Tuning a helical minibinder against HipA N-terminal subdomain 1

The starting design is a 79-residue helical minibinder that rests two of its helices on the target, a HipA N-terminal subdomain 1 domain-containing protein.

Target: MIEKLKKKLWKVDGMDFIDNPSDSKGVFQLKYGKQLIGILTYEDSQWTFKYSDEFKTKKGLNPIIDFPDPDKVYINKQLWPFFASRIPSLNQPFQLRKINKANIKQDDSVGLLRLFGSETITNPFILLAL

Starting binder: QSFQELIRAYFEFRELYIIASEEKAFKQLKKVYQYIARRYEFYKKEGYDALDEDDKEILDFIYDTAKKYYDKAVAARNQ

Computed backbone of the complex, before any changes:
């Protein structure tokens, strides 16, 4: 289901031609205000998500629906919908100019997430590329 | 309203659920859920057979998941 949602969203938003992650490496912090929620990593052609110790001990937040077990390390070849929704349509000339200026290829999902990952669809959650 | 808007509403729902213990977030979660539920009912009555099999599966998944977690959020508030 997650892959079907991502393909449907990416196809509609201009991501249809990028099915597979790039071979690059990336580390991202997911934050709510100043609170670290978890770490998203891309390495060895797979995505990994793990909750922070702070999230596991602090009350008041529900787990992310993609990651219902706070103690589990999540691994997937495809980027989960929670993060993938941050990448806009690449069909628009403005977006193409932005990725070209950043020297990011359209098939570089790690680079695209670095460029667009802090966009407002996921407020108040900040995705900080390291 | 496009099918894309329904999918984007579902992603917004997923983020609001994380902070649904906060009153403002819960109010918005309820509004987004009600939108998803209205769109689901519209498709079931008026356009379901015109959807391809992937879109039917996506529609059913979005509603079933949103209902499940909305009910959890309501139950948590009543405790």
């Amino acid at each position: 289901m997650i892959e079907k949602l991502k393909k449907k969203l990416w196809k509609v938003d201009g991501m249809d031609f990028i099915d597979n992650p790039s071979d690059s490496k990336g580390v991202f912090q997911l934050k709510y205000g100043k609170q670290l929620i978890g770490i998203l990593t891309y390495e060895d052609s797979q995505w990994t998500f793990k909750y922070s110790d702070e999230f596991k001990t602090k009350k008041g937040l529900n787990p992310i629906i993609d990651f219902p077990d706070p103690d589990k390390v999540y691994i997937n070849k495809q980027l989960w919908p929670f993060f993938a929704s941050r990448i806009p349509s690449l069909n628009q000339p403005f977006q193409l100019r932005k990725i070209n200026k950043a020297n990011i290829k359209q098939d570089d999902s790690v680079g695209l997430l670095r460029l667009f990952g802090s966009e407002t669809i996921t407020n108040p959650f900040i995705l900080l590329a390291l | 309203q496009s099918f894309q808007e329904l999918i984007r509403a579902y992603f917004e729902f997923r983020e609001l659920y994380i902070i649904a213990s906060e009153e403002k977030a819960f109010k918005q979660l309820k509004k987004v859920y009600q939108y998803i539920a209205r769109r689901y009912e519209f498709y079931k009555k008026e356009g379901y057979d015109a959807l391809d099999e992937d879109d039917k599966e996506i529609l059913d998944f979005i509603y079933d998941t949103a209902k499940k977690y909305y009910d959890k959020a309501v139950a948590a508030r009543n405790q």

The binder's first helix runs from the target's L5 and L9 across a hydrophobic patch formed by I64, I65, F82 and F125. Its third helix sets acidic side chains against the target's K4 and K8. All structures and binding effects here, however plausible, are computed rather than measured.

The first variant combines R8->K, F11->L and D55->E. The binder's R8 has no steady contact, F11 packs against the target's L9, P81 and S85, and D55 forms a salt bridge with the target's K8. Predicted binding is stronger, and all three mutations are carried forward. L11 touches only the target's L9, while E55 keeps the bridge and also packs against that lysine, now joined by the binder's D52. The longer acid may reach better, but no mutation can be credited alone.

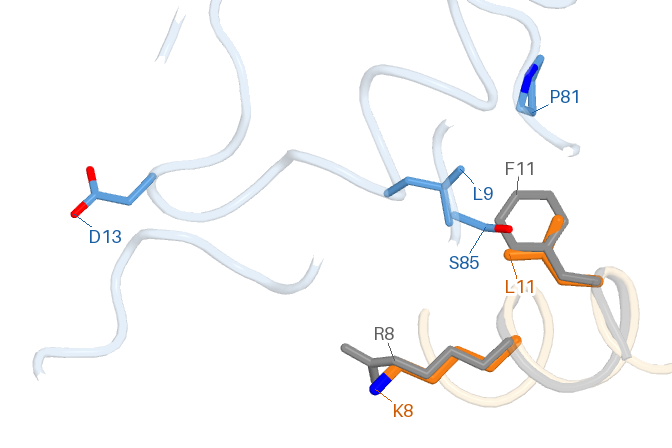
F11->L and R8->K near the target's L9, P81 and S85, with old side chains gray, new ones orange and target residues blue. Only one of the repeated predictions is pictured each time, with dashes for its possible hydrogen bonds; the text follows the consensus of the predictions, so the two can differ.

Next come R14->K, Y17->H and A20->K. R14 touches the target's I65 and F82 and pairs with D66, Y17 lies against N62 and I65, and A20 grazes N62. Predicted affinity falls relative to the best design so far. K14 loses F82, H17 keeps the tyrosine's contacts, and K20 gains the target's G60 and L61. Extra contacts need not help, and the cause is unclear.

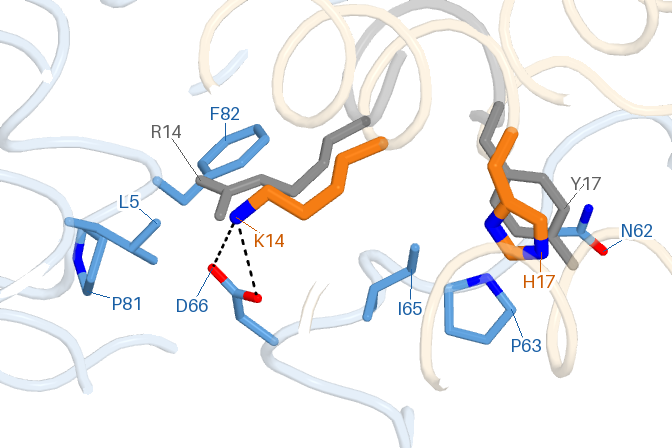
R14->K and Y17->H beside the target's N62, I65, D66 and F82.

Y17->F and Y69->R change two binder tyrosines that both touch the target's I65. Predicted binding is far weaker, with no reliable placement of the binder. Arginine may be a poor partner for isoleucine, though either mutation could be responsible.

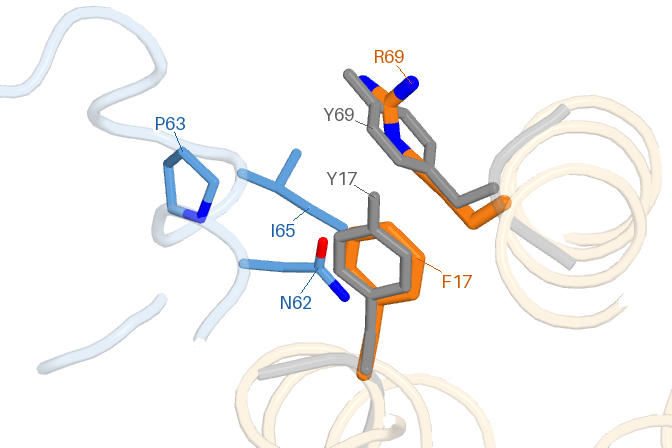
Y17->F and Y69->R near the target's N62, P63 and I65.

Another variant pairs E57->W with Y69->E. E57 touches the target's M1 and forms a salt bridge with K4, while Y69 covers I65. The pair is predicted to be strongly deleterious, and the model cannot settle on a complex. Losing either the charge pair or the aromatic cover could explain it.

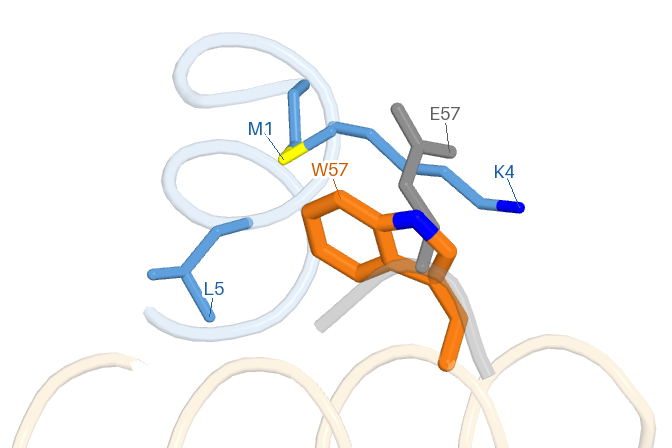
E57->W beside the target's M1, K4 and L5.

I18->S, I58->V and T65->I arrive together. I18 nestles among the target's L61, I64, F82 and F125, I58 touches K4 and K8, and T65 brushes I65. Predicted affinity drops sharply, leaving no trustworthy pose. A small polar serine in a hydrophobic pocket is a natural suspect, although it is not tested alone.

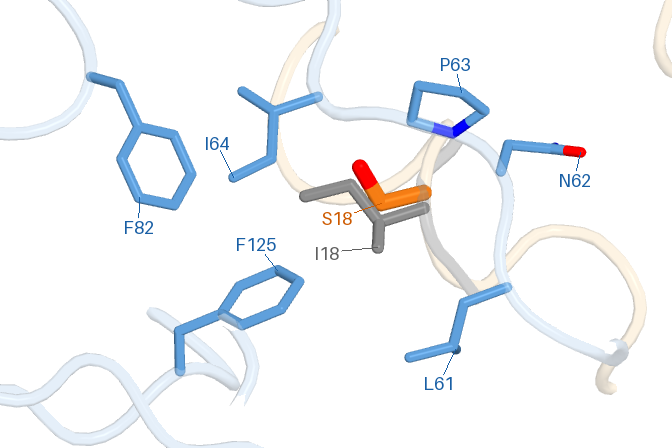
I18->S among the target's L61, I64, F82 and F125.

The next combination is K8->R, E22->D and F61->Y. The binder's K8 has no steady partner, E22 hydrogen-bonds to the target's Y32, and F61 touches M1. Together they are predicted to be neutral and are not kept. R8 reaches the target's L9 as L11 loses it, Y61 stays on M1, and the shorter D22 lets go of Y32. These changes may be minor or may cancel.

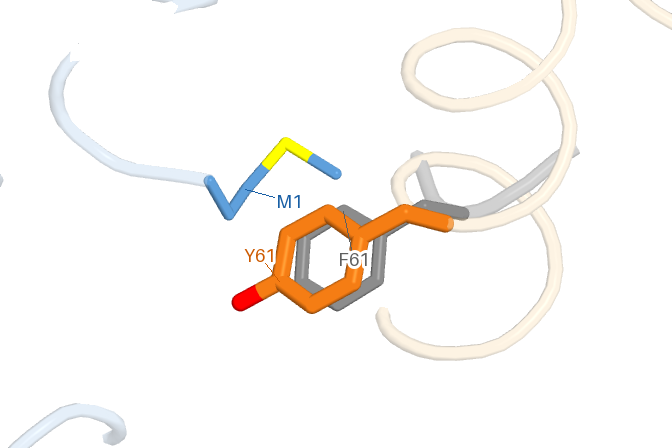
F61->Y next to the target's M1.

F13->M and Y69->R replace two aromatic rings that pack on the target's I65. Predicted binding is much weaker, and no dependable pose emerges. Every variant so far that replaces Y69 has fared this way, suggesting that its ring matters, though each carries a second mutation.

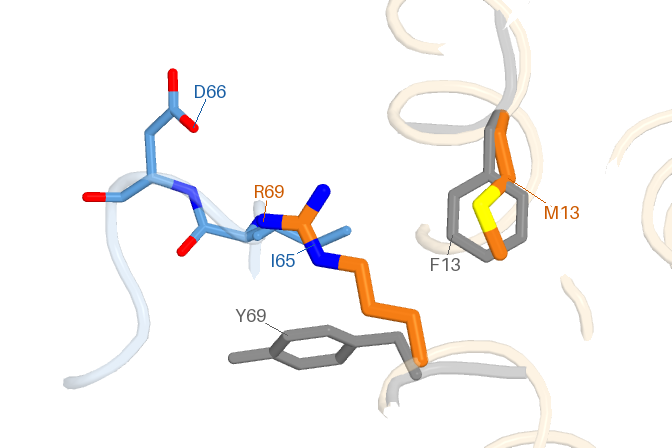
Y69->R and F13->M near the target's I65 and D66, with the variant laid onto the earlier design's pose.

E15->V alters a glutamate that packs on the target's F82 and F125, pairs with R86 and hydrogen-bonds to N123. Predicted affinity is essentially unchanged, so E15 stays. Valine gives up both polar bonds and adds contact with the target's P124, perhaps an even trade.

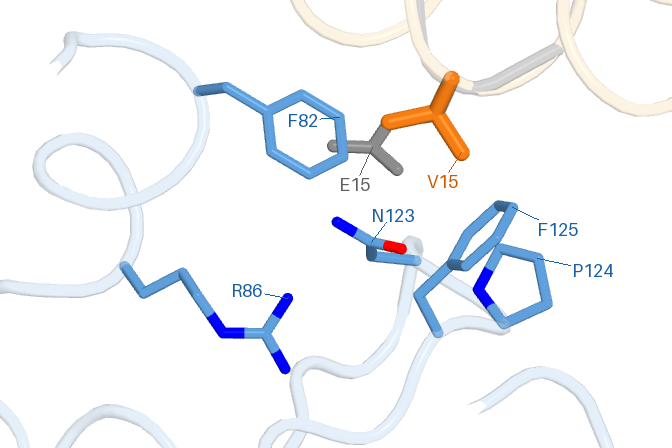
E15->V amid the target's F82, R86, N123, P124 and F125.

R14->Q changes the arginine that touches the target's I65 and F82 and forms a salt bridge with D66. Predicted affinity is far higher, and this becomes the best design so far. Q14 still packs on I65 and now hydrogen-bonds to D66. The contacts do not explain so large a gain. Possibly a neutral amide is easier to bury beside hydrophobic residues than arginine or lysine.

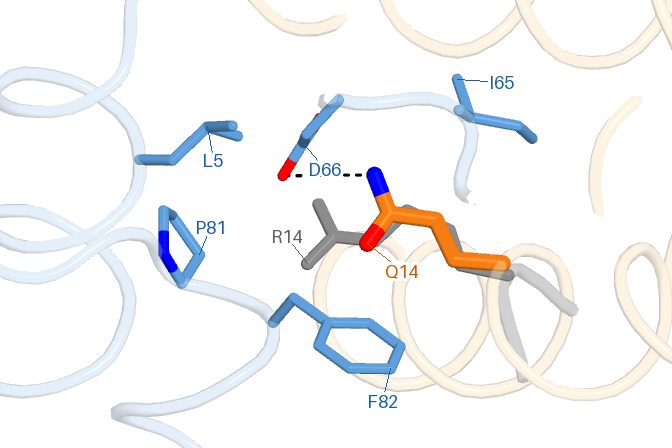
R14->Q beside the target's I65, D66 and F82.

Then come E15->Y and Q28->K. E15 contacts the target's F82, R86, N123 and F125, while Q28 has no steady partner. The pair is predicted to be beneficial, and both are kept. Y15 packs on F82, N123 and F125 and hydrogen-bonds to R86 and the F82 backbone, while K28 only skims the target's T122. Tyrosine plausibly supplies both the packing and the polar bonding that valine cannot combine, though its effect is not isolated.

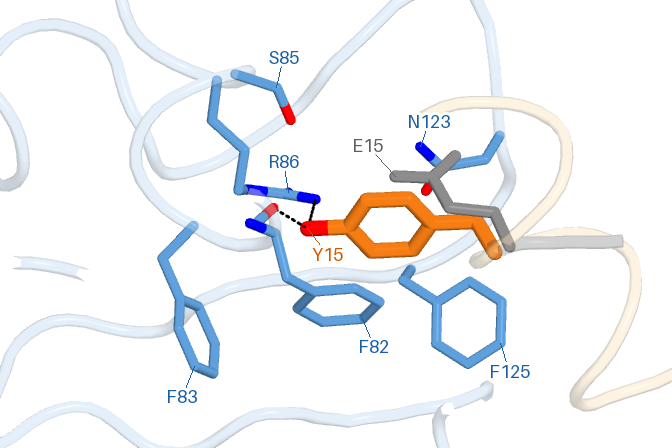
E15->Y among the target's F82, R86, N123 and F125.

Q4->H replaces a glutamine that touches the target's L9 and hydrogen-bonds to its backbone. Predicted binding holds level, and Q4 remains. Histidine keeps those contacts, reaches the target's V12 and hydrogen-bonds to D13. At this edge of the interface, water may compete for such bonds.

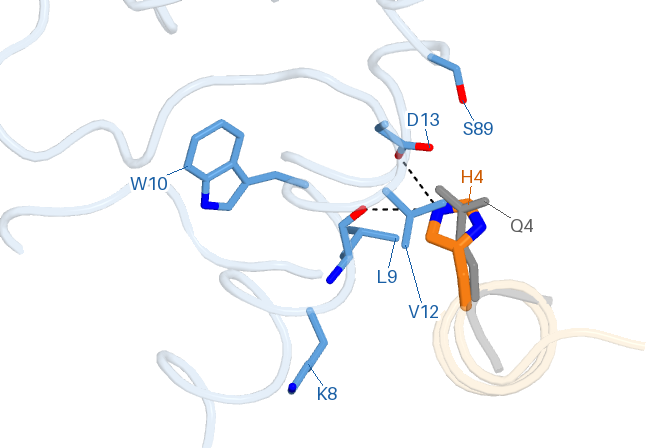
Q4->H near the target's L9, V12 and D13.

Y17->N changes a residue that packs on the target's N62 and I65 and makes a backbone hydrogen bond to N62. The mutation is predicted to be neutral and is left behind. Asparagine retains the bond and the I65 contact, so the ring appears dispensable.

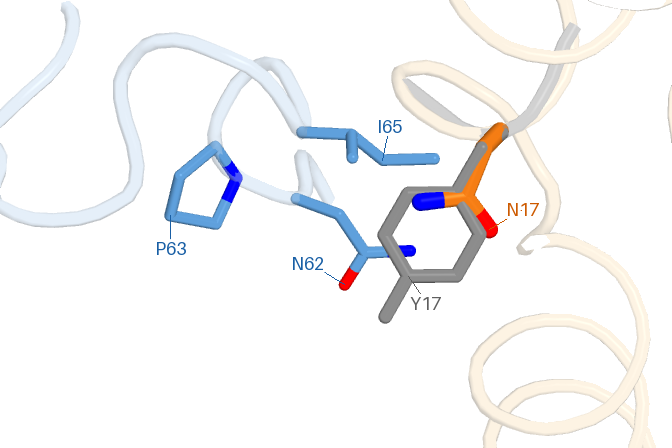
Y17->N beside the target's N62, P63 and I65.

Q4->Y revisits the glutamine bonded to the target's L9 backbone. Predicted affinity hardly moves, and Q4 again stays. Tyrosine packs on L9 without that bond, while the binder's K8 gains one to the target's S85 backbone. Position 4 seems tolerant.

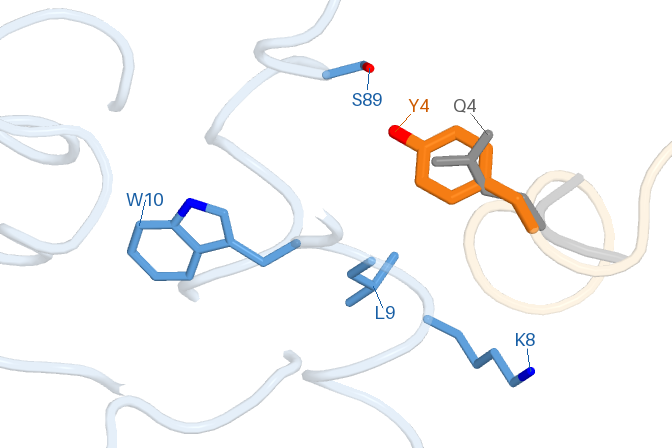
Q4->Y near the target's K8, L9 and W10.

K28->E reverses the charge of a residue that just reaches the target's T122. Predicted binding is about the same, so K28 is retained. E28 has no steady contact, and the binder's E12 gains a hydrogen bond to T122. This indifference points to Y15 as the likelier source of the earlier gain.

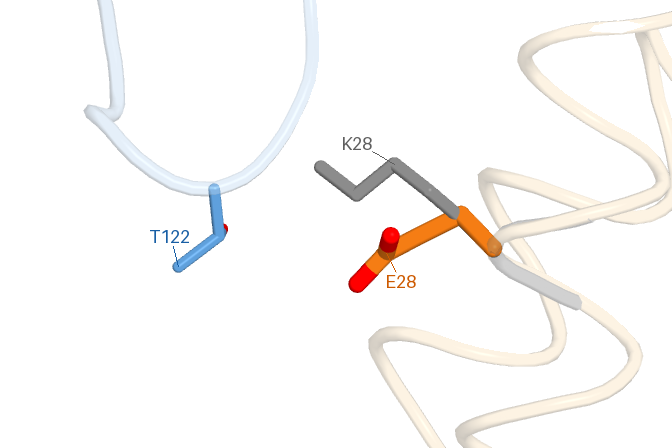
K28->E near the target's T122.

S21->D and K28->R alter a serine that hydrogen-bonds to the target's G60 backbone and the lysine near T122. The combination is predicted to be neutral and is set aside. D21 loses its bond while R28 makes one to the T122 backbone, possibly a balanced exchange.

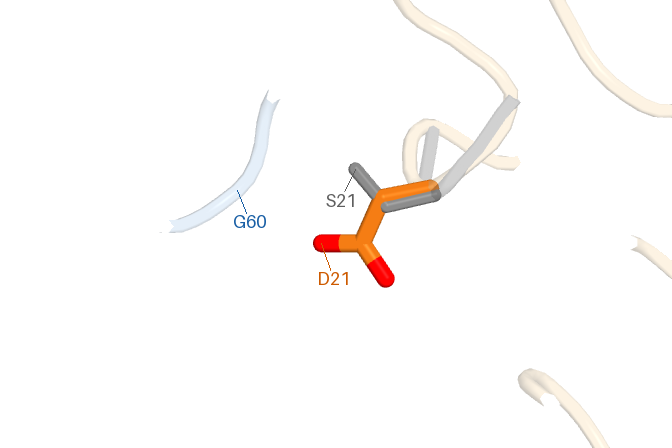
S21->D beside the target's G60.

I18->F changes the isoleucine that packs on the target's I64, F82 and F125 and shares a backbone hydrogen bond with N62. Predicted affinity falls steeply, and I18 stays. The ring reaches the target's Y32, I37, F55 and L61 but leaves F82, and the binder's Q14 and Y15 lose their packing and backbone bond to F82, respectively. The bulkier side chain probably disturbs its neighbors' fit.

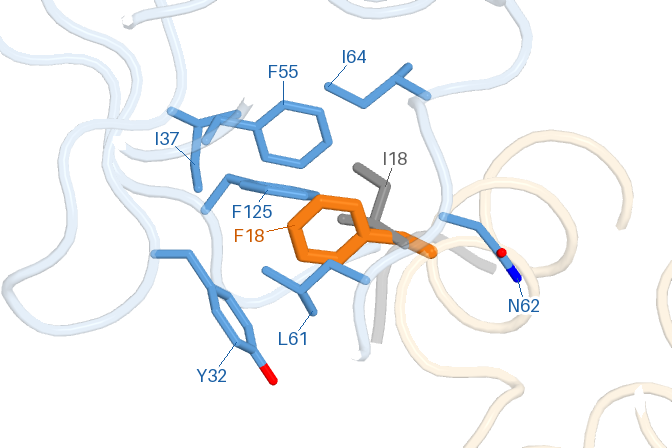
I18->F among the target's Y32, I37, F55, L61, I64 and F125.

The best design overall carries R8->K, F11->L, R14->Q, E15->Y, Q28->K and D55->E. Its predicted binding is far stronger than the starting design's, and its interface is modelled with confidence.

Final binder: QSFQELIKAYLEFQYLYIIASEEKAFKKLKKVYQYIARRYEFYKKEGYDALDEDEKEILDFIYDTAKKYYDKAVAARNQ

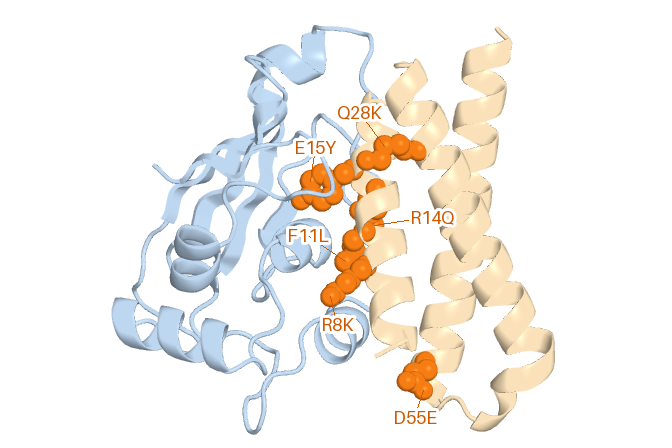
The final complex, with the target pale blue, the binder pale orange and side chains that differ from the start as orange spheres.

For this target, the predictions favor a binder whose first helix carries neutral glutamine at 14 beside the target's D66, tyrosine at 15 against F82 and R86, and isoleucine at 18 in the I64, F82 and F125 pocket. With less direct evidence, they favor aromatic rings at binder positions 13 and 69 over the target's I65, and acids at 52, 54, 55 and 57 facing its K4 and K8. Binder positions 4, 17 and 28 appear to allow some freedom. They argue against a bulky ring at 18, and probably against serine there, positive charge at 14 and either charge at 69.